# An antibody Fv against nitrogen regulatory protein P-II, residue by residue

The starting design was an antibody Fv set against a largely helical face of nitrogen regulatory protein P-II from Bacillota. All structures and binding outcomes here were computed, and none came from an assay.

Target sequence: MQVLFLVLHKVEKLDDLLVVLQNNGITGGTIIESKGMINTLKSNNNFIIESLKIFLEDPREASKTLFFILEKEKVEIARKVIDEALGGINNPNTGIMFGFDLAFVDGLNN

Starting design, with each chain numbered sequentially: VH: QVQLVQSGAEVKKPGASVKVSCKASGYTFTSHFIHWVRQAPGQGLEWMGWIDPYNGNTNYAQKVQGRVTMTADTSTSTAYMDLRSLRSDDTAVYYCARNEPYTGIAVWGQGTTVTVSS VL: DIVMTQTPLSLSVTPGQPASISCKSSQSLQVSETFNLLYWYLQKPGQPPQLLIYEASNRASGVPDRFSGSGSGTDFTLKISRVEAEDVGIYYCMQHVQSPQTFGQGTKVEIK

Predicted complex (target, then binder):
Amino acid sequence: MQVLFLVLHKVEKLDDLLVVLQNNGITGGTIIESKGMINTLKSNNNFIIESLKIFLEDPREASKTLFFILEKEKVEIARKVIDEALGGINNPNTGIMFGFDLAFVDGLNN
Amino acid sequence: QVQLVQSGAEVKKPGASVKVSCKASGYTFTSHFIHWVRQAPGQGLEWMGWIDPYNGNTNYAQKVQGRVTMTADTSTSTAYMDLRSLRSDDTAVYYCARNEPYTGIAVWGQGTTVTVSS
Amino acid sequence: DIVMTQTPLSLSVTPGQPASISCKSSQSLQVSETFNLLYWYLQKPGQPPQLLIYEASNRASGVPDRFSGSGSGTDFTLKISRVEAEDVGIYYCMQHVQSPQTFGQGTKVEIK
């Protein structure tokens, strides 16, 4: 069993991505609202941080983080279809995808 | 070899119900959705819905919503489609098909003819 | 619902000659620049449908290379470079971009 994380910057593609994942038999992912460090600094009422917004030109107002607990074979399918659905994960402002092995999993069928 | 073997032909009267079975073999049954697609005589293909045998979740076409129930028995590796309140326009061949990564609706059962007549 | 429109609805072909079938969708099937959720099926007489082309342009396993798919967005084409007797049947396109999944009306291909 592995976990696959996707930090999705291209949030307008979320619905398309969920359809493609479902079409490929990949369900049960978890979606978390997330912010990058710069966006968190912008949302504070700190005057210094408000002044820096002009120079930071950015970015990503919000992002979504998805994670999936999957068998290794399904991780490979998910990586491929996520990359295709996003038009290439390595393109600017698209997202970051990574994974790792799980030492244990309890409650998977809850 | 992946196979989907369906139950035999059925003749029903309007207002009755029919339950078509689809027995799967040659793969891990809970790892793939099962689609149901029907074809009226001389007509094209109409998607009815899918079931995920892993958790029992379903997605039904709105045209049959409220009249269809799709189930899966993991102990027998068998999917079922139960269609109620039958009408003459439900006369069709009913197919089950396994969902596959990339290729979608790919491995089909042989079909089950359901005839609804007075 | 996404409407899938096939042309022609019937096609009579001399053996060994090419055939071409068009499928147009009422909405875009394009997910990304080269990724379209469009599928082609052949239903031979008395048989269930069989998948020929997935994701617009990829041949399914065991499908001869005389079959090819192309197109993007709303306009898709299936080509058979040399029609053989075993290619007789009804061809359907299908979209998998939204529920309900929908099929074209079918194109009957026959040998003259």
């Amino acid at each position: 069993m592995q976990v696959l994380f996707l930090v999705l910057h291209k949030v307008e593609k979320l619905d398309d991505l969920l359809v493609v994942l479902q079409n490929n038999g990949i369900t049960g992912g978890t979606i978390i609202e997330s912010k990058g460090m710069i966006n968190t600094l912008k949302s504070n009422n700190n005057f210094i941080i408000e002044s820096l917004k002009i120079f930071l030109e950015d970015p990503r107002e919000a992002s979504k983080t998805l994670f999936f607990i999957l068998e290794k074979e399904k991780v490979e399918i998910a990586r491929k279809v996520i990359d295709e659905a996003l038009g290439g994960i390595n393109n600017p402002n698209t997202g970051i995808m990574f994974g790792f092995d799980l030492a244990f999993v309890d409650g998977l069928n809850n | 070899q992946v196979q989907l073997v369906q139950s035999g032909a059925e003749v029903k009267k309007p207002g009755a119900s029919v339950k078509v079975s689809c027995k799967a073999s040659g793969y891990t049954f809970t790892s793939h959705f099962i689609h149901w697609v029907r074809q009226a005589p001389g007509q094209g293909l109409e998607w009815m819905g899918w079931i995920d045998p892993y958790n029992g979740n379903t997605n039904y076409a709105q045209k049959v919503q409220g009249r269809v129930t799709m189930t899966a028995d993991t102990s027998t590796s068998t999917a079922y489609m139960d269609l109620r309140s039958l009408r003459s326009d439900d006369t069709a061949v009913y197919y089950c098909a396994r969902n596959e990564p990339y290729t979608g609706i790919a491995v089909w059962g042989q079909g089950t003819t359901v005839t609804v007549s007075s | 619902d996404i409407v899938m429109t096939q042309t022609p609805l019937s096609l009579s072909v001399t053996p060994g000659q090419p055939a071409s079938i068009s499928c147009k969708s009422s909405q875009s099937l394009q997910v990304s620049e080269t990724f379209n959720l469009l599928y082609w099926y052949l239903q031979k007489p008395g048989q269930p449908p069989q998948l020929l082309i997935y994701e617009a342009s990829n041949r399914a396993s065991g499908v001869p290379d005389r079959f090819s798919g192309s197109g993007s967005g709303t306009d898709f084409t299936l080509k058979i470079s040399r029609v053989e007797a075993e290619d007789v049947g009804i061809y359907y396109c299908m979209q998998h971009v939204q529920s309900p999944q929908t099929f074209g009306q079918g194109t009957k291909v026959e040998i003259k």

Target Asn23 and Asn24 made hydrogen bonds with the CDR3 loops, through heavy-chain Asn99 and Tyr102 and light-chain His96. On one side, heavy-chain Phe33 and Trp50 lay against target Gln22. On the other, CDR-L1 covered target Val20, Glu84 and Ala85. Each mutant was made from the running best, initially this design, and compared with it.

## The light chain at target Asn23 and Ala85

The first mutation, light-chain His96Thr, replaced a histidine that rested on target Asn23 and hydrogen-bonded to it through backbone and side chain. Computationally, the mutant bound more favorably than the start, and it became the running best. Threonine kept both bonds, while CDR-L1 gained contacts with target Asp16. A smaller polar residue may have let the surrounding loops settle better.

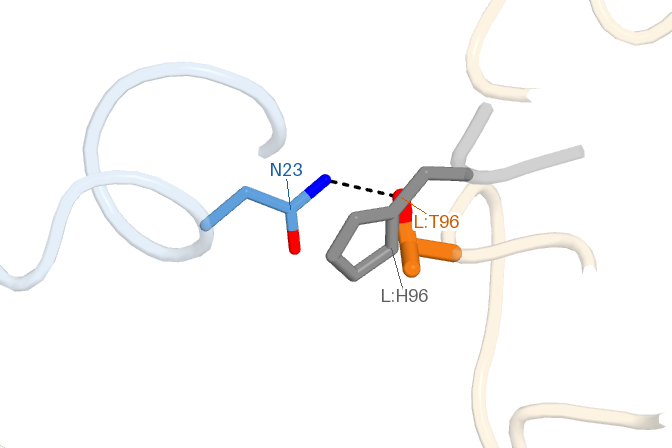
Light-chain His96Thr beside target Asn23, with the old side chain gray, the new one orange and the target's residues blue. In every panel, a dashed line is a polar contact in that particular model; the description keeps to bonds found in a majority of the models.

Light-chain Ser32Trp changed a serine that hydrogen-bonded to target Asp16 and the backbone of Ala85. The mutation was expected to lower affinity and was dropped. Tryptophan spread over target Lys13, Asp16, Leu17, Ala85 and Leu86 but lost the bond to Ala85. The extra surface apparently did not repay the cost of fitting a large ring there.

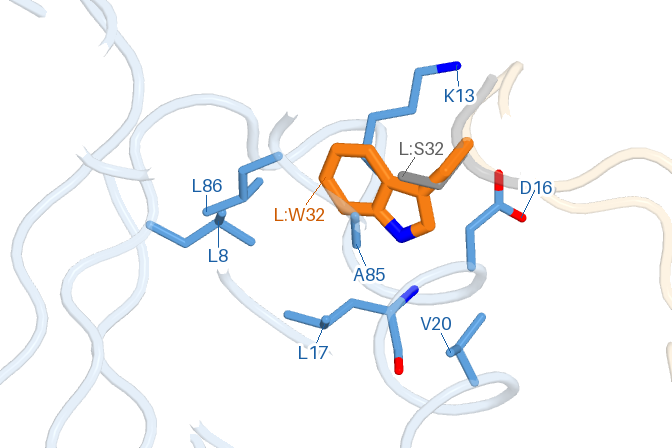
Light-chain Ser32Trp among target Lys13, Asp16, Leu17, Ala85 and Leu86.

## CDR-H3 and the target helices

Heavy-chain Pro101Ala removed a ring that touched target Ile77. Predicted affinity showed no real departure from the running best, so proline stayed. Alanine reached Ile77 too, suggesting that a small nonpolar group was enough.

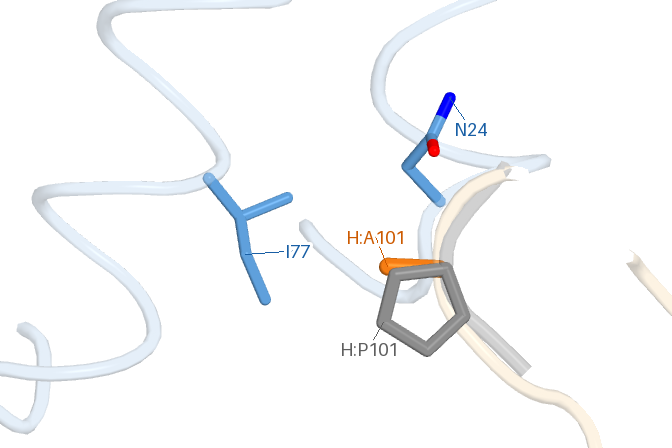
Heavy-chain Pro101Ala near target Asn24 and Ile77.

Heavy-chain Asn99Asp altered an amide that hydrogen-bonded to the backbone of target Asn23. The modelled interaction was strongly disfavored, and asparagine was retained. The mutant could not be placed reliably on the target. Aspartate has nearly the same shape, but its charged side chain cannot donate a hydrogen bond, which would make it a poor partner for a backbone carbonyl.

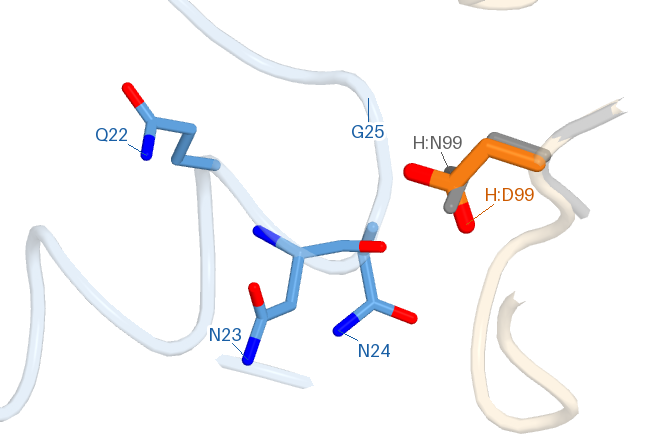
Heavy-chain Asn99Asp, laid onto the earlier design's pose, with target Gln22, Asn23, Asn24 and Gly25.

Heavy-chain Tyr102Phe took the hydroxyl from a residue whose backbone bonded to target Asn24. The computed change in binding was negligible, and tyrosine remained. Phenylalanine preserved that bond and lay against target Ile77, Lys80 and Val81, so the hydroxyl seemed dispensable.

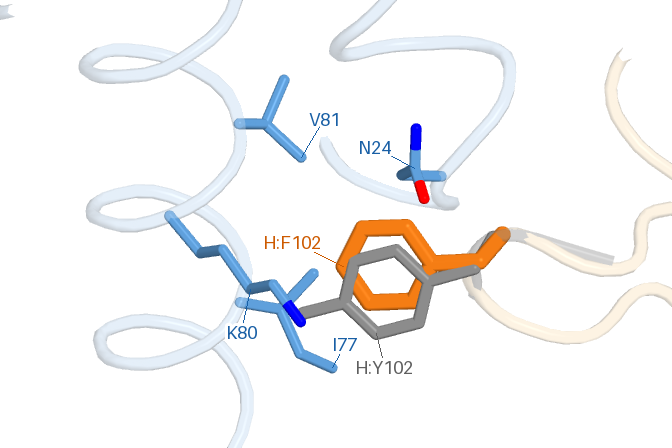
Heavy-chain Tyr102Phe with target Asn24, Ile77, Lys80 and Val81.

## Along the target from Gln22 to Thr27

Heavy-chain Asn59Ser shortened a CDR-H2 residue that only grazed target Gln22. In the calculations, this mutant bound comparably to the running best and was not kept. Serine made no consistent contact, but there had probably been little to lose.

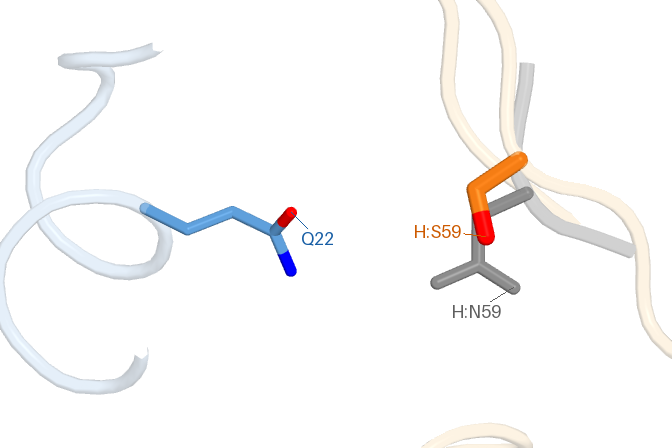
Heavy-chain Asn59Ser near target Gln22.

Light-chain Thr96Ala changed the threonine that held target Asn23 by two hydrogen bonds. It was expected to lower affinity sharply, and threonine stayed. No dependable binding arrangement emerged. Histidine and threonine could both bond to Asn23 through their side chains, whereas alanine could not, which pointed to that bond as an anchor.

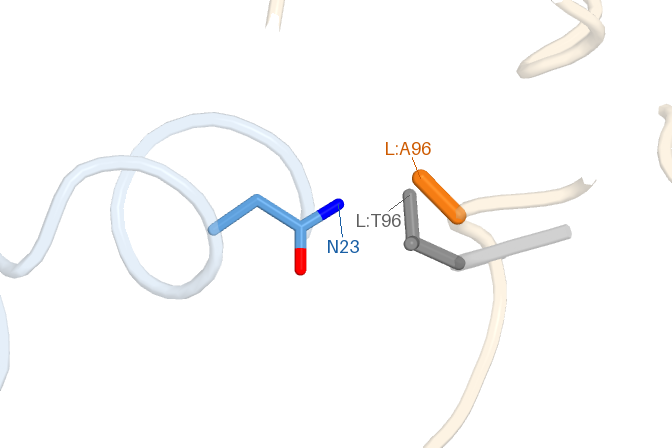
Light-chain Thr96Ala with target Asn23.

Heavy-chain Phe33Leu exchanged a CDR-H1 ring that by then sat on target Gly25 and Thr27. Predicted affinity improved, and the mutant became the running best. Leucine touched the same two residues, while heavy-chain Trp50 and Asp52 gained contact with Thr27, Asp52 with a hydrogen bond. The smaller side chain plausibly let CDR-H2 draw closer to this target loop.

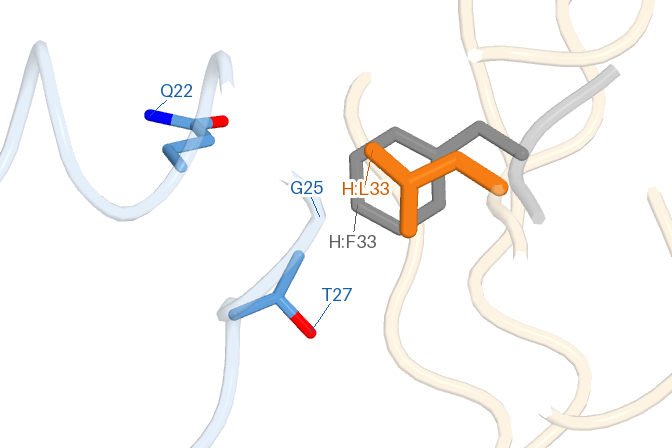
Heavy-chain Phe33Leu with target Gln22, Gly25 and Thr27.

Heavy-chain Trp50Pro replaced the indole lying across target Gln22 and Thr27. Interaction with the target was predicted to be heavily disfavored, and the mutation was discarded. Proline found no lasting contact, and the Fv shifted, forming new links to target Glu71 and Lys74 while losing others to Thr27. Loss of the broad ring, perhaps with backbone strain from proline, was the likely cause.

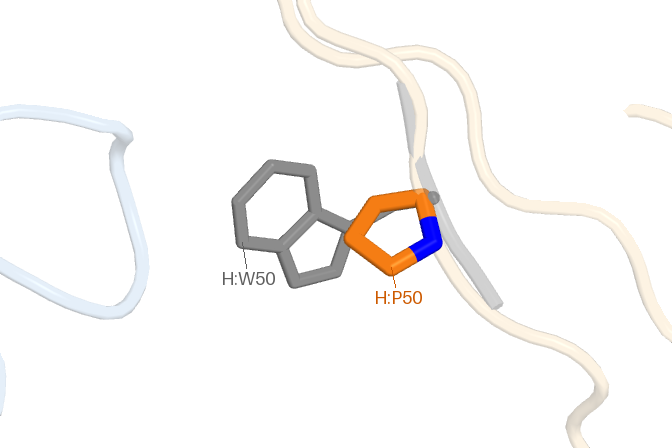
Heavy-chain Trp50Pro, with the old binder laid onto the new pose and no target residue close enough to draw.

## Aromatic residues near target Val81 and Glu84

Light-chain Phe35Thr removed a ring that covered target Val20, Glu84 and Ala85. Computed binding hardly changed, and phenylalanine was left in place. Threonine had no regular target partner, but heavy-chain Tyr102 picked up Glu84 and light-chain Val31 picked up Val20. These neighbors may have made up the loss.

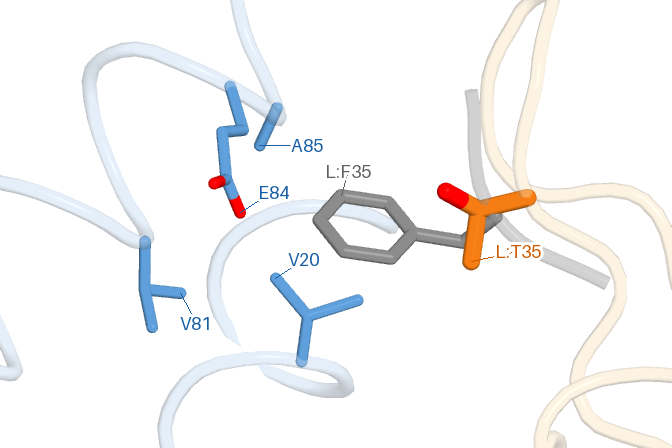
Light-chain Phe35Thr with target Val20, Val81, Glu84 and Ala85.

Heavy-chain Tyr102Trp enlarged the residue that leaned on target Lys80 and bonded through its backbone to Asn24. Computationally, it bound far less favorably than the running best and was set aside. Tryptophan kept both contacts and added target Val81 and Glu84, so its own contacts did not explain the drop. Because phenylalanine had been tolerated, the larger ring may have disturbed the wider fit; CDR-H1 did lose contacts with target Thr27 and Lys74.

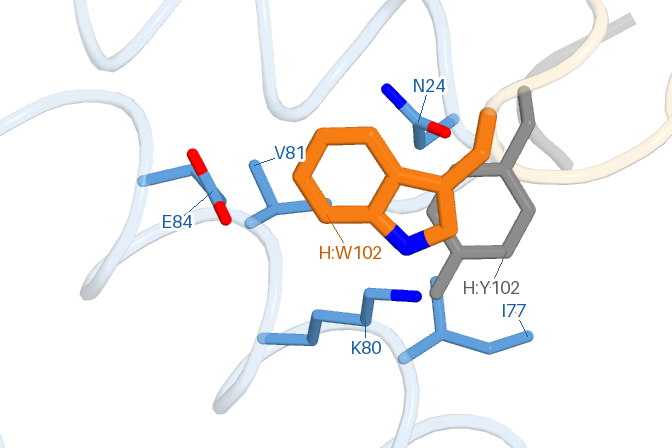
Heavy-chain Tyr102Trp with target Asn24, Ile77, Lys80, Val81 and Glu84.

## The rim at target Gln22 and Val19

Heavy-chain Asn59Gln lengthened the residue that brushed target Gln22. It was expected to leave affinity intact and was not carried forward. Glutamine did form a hydrogen bond to Gln22, but a bond at the rim competes with water and probably earned little.

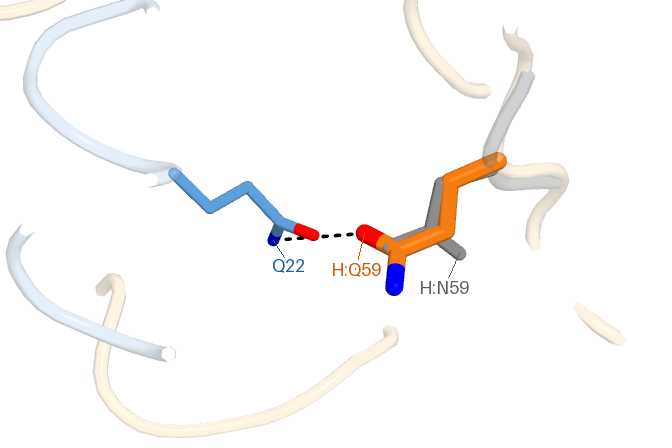
Heavy-chain Asn59Gln beside target Gln22.

Light-chain Val97Arg changed a CDR-L3 residue that scarcely reached target Val19. Predicted affinity rose, making this mutant the running best. Arginine formed a salt bridge with target Asp16, and heavy-chain Tyr102 gained contact with target Ile77 and Val81. A long, positive side chain likely suited an acid that valine could neither reach nor complement.

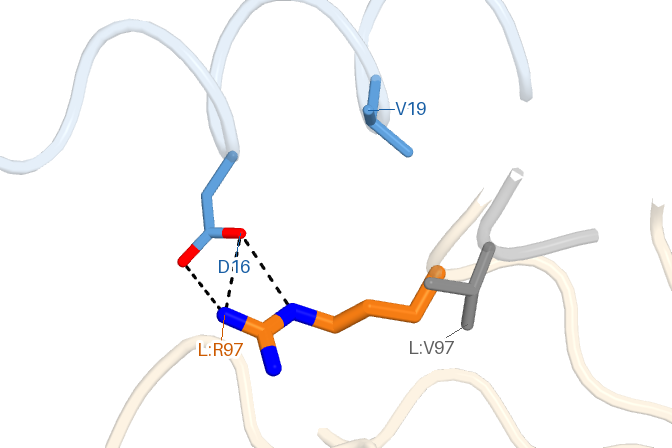
Light-chain Val97Arg with target Asp16 and Val19.

## CDR-L1 between target Lys13 and Ala85

Light-chain Val31Ile added a carbon to a residue that touched target Asp16, Val20 and Ala85 and bonded through its backbone to Lys13. The modelled interaction was essentially unaffected, so valine stayed. Isoleucine reproduced every contact, suggesting room for the extra carbon but no reward for it.

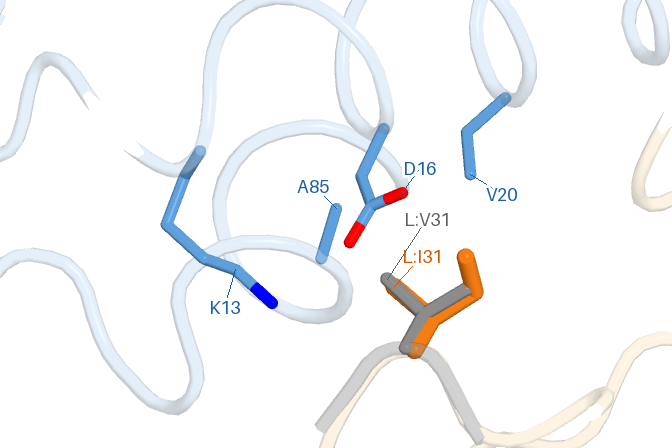
Light-chain Val31Ile with target Lys13, Asp16, Val20 and Ala85.

Light-chain Ser32Arg replaced a serine that now hydrogen-bonded to the backbone of target Glu84. Computed binding decreased, and serine was kept. Arginine lay along target Ala85, Leu86 and Gly87, but gave up the bond and brought its positive charge near target Lys13. Repulsion may have added to the cost of its size.

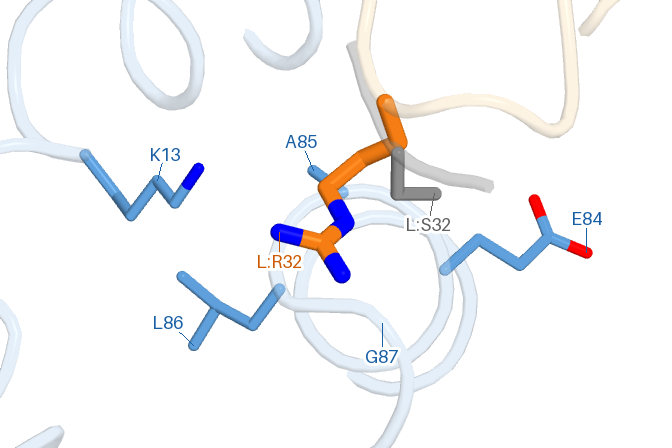
Light-chain Ser32Arg with target Lys13, Glu84, Ala85, Leu86 and Gly87.

Light-chain Ser32Phe put an uncharged ring in place of the same serine at target Glu84. In the calculations it bound less favorably than the running best, which stood unchanged. Phenylalanine contacted target Lys13, Asp16, Leu17, Val20 and Ala85, but the bond to Glu84 disappeared, as did that of light-chain Val31 to Lys13. Together with tryptophan and arginine, it suggested that this site preferred a small residue able to bond to the target backbone.

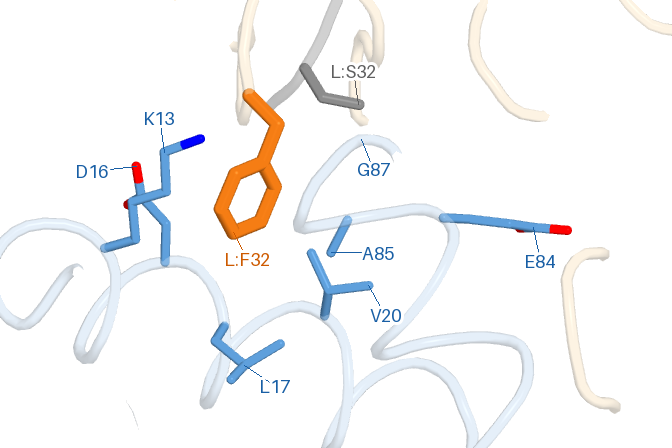
Light-chain Ser32Phe among target Lys13, Asp16, Leu17, Val20, Glu84 and Ala85.

## The interface as a whole

The best design of the series carried heavy-chain Phe33Leu + light-chain His96Thr + light-chain Val97Arg. It was predicted to bind far better than the start, and its interface was modelled with confidence.

Final design: VH: QVQLVQSGAEVKKPGASVKVSCKASGYTFTSHLIHWVRQAPGQGLEWMGWIDPYNGNTNYAQKVQGRVTMTADTSTSTAYMDLRSLRSDDTAVYYCARNEPYTGIAVWGQGTTVTVSS VL: DIVMTQTPLSLSVTPGQPASISCKSSQSLQVSETFNLLYWYLQKPGQPPQLLIYEASNRASGVPDRFSGSGSGTDFTLKISRVEAEDVGIYYCMQTRQSPQTFGQGTKVEIK

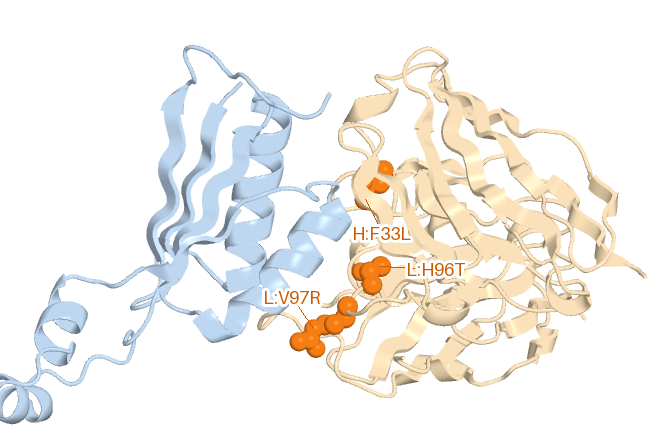
The whole final complex, with the target pale blue, the binder pale orange and the side chains that differ from the start as orange spheres.

The predictions favored a polar center at target Asn23, with a neutral amide at heavy-chain 99 and a compact hydrogen-bonding residue at light-chain 96. Around target Gln22, Gly25 and Thr27, they favored leucine at heavy-chain 33 beside the broad ring of heavy-chain Trp50. They also favored a single aromatic ring at heavy-chain 102 against target Ile77, Lys80 and Val81, a long positive side chain at light-chain 97 facing target Asp16, and a small polar one at light-chain 32. Heavy-chain 59 and 101 and light-chain 31 and 35 tolerated the mutations tried, with no predicted gain.

The changes to avoid, by the same predictions, were an acid at heavy-chain 99, proline at heavy-chain 50, tryptophan at heavy-chain 102, loss of the polar group at light-chain 96 and bulk at light-chain 32. On this surface, matching size, charge and hydrogen bonding appeared to count for more than touching additional residues.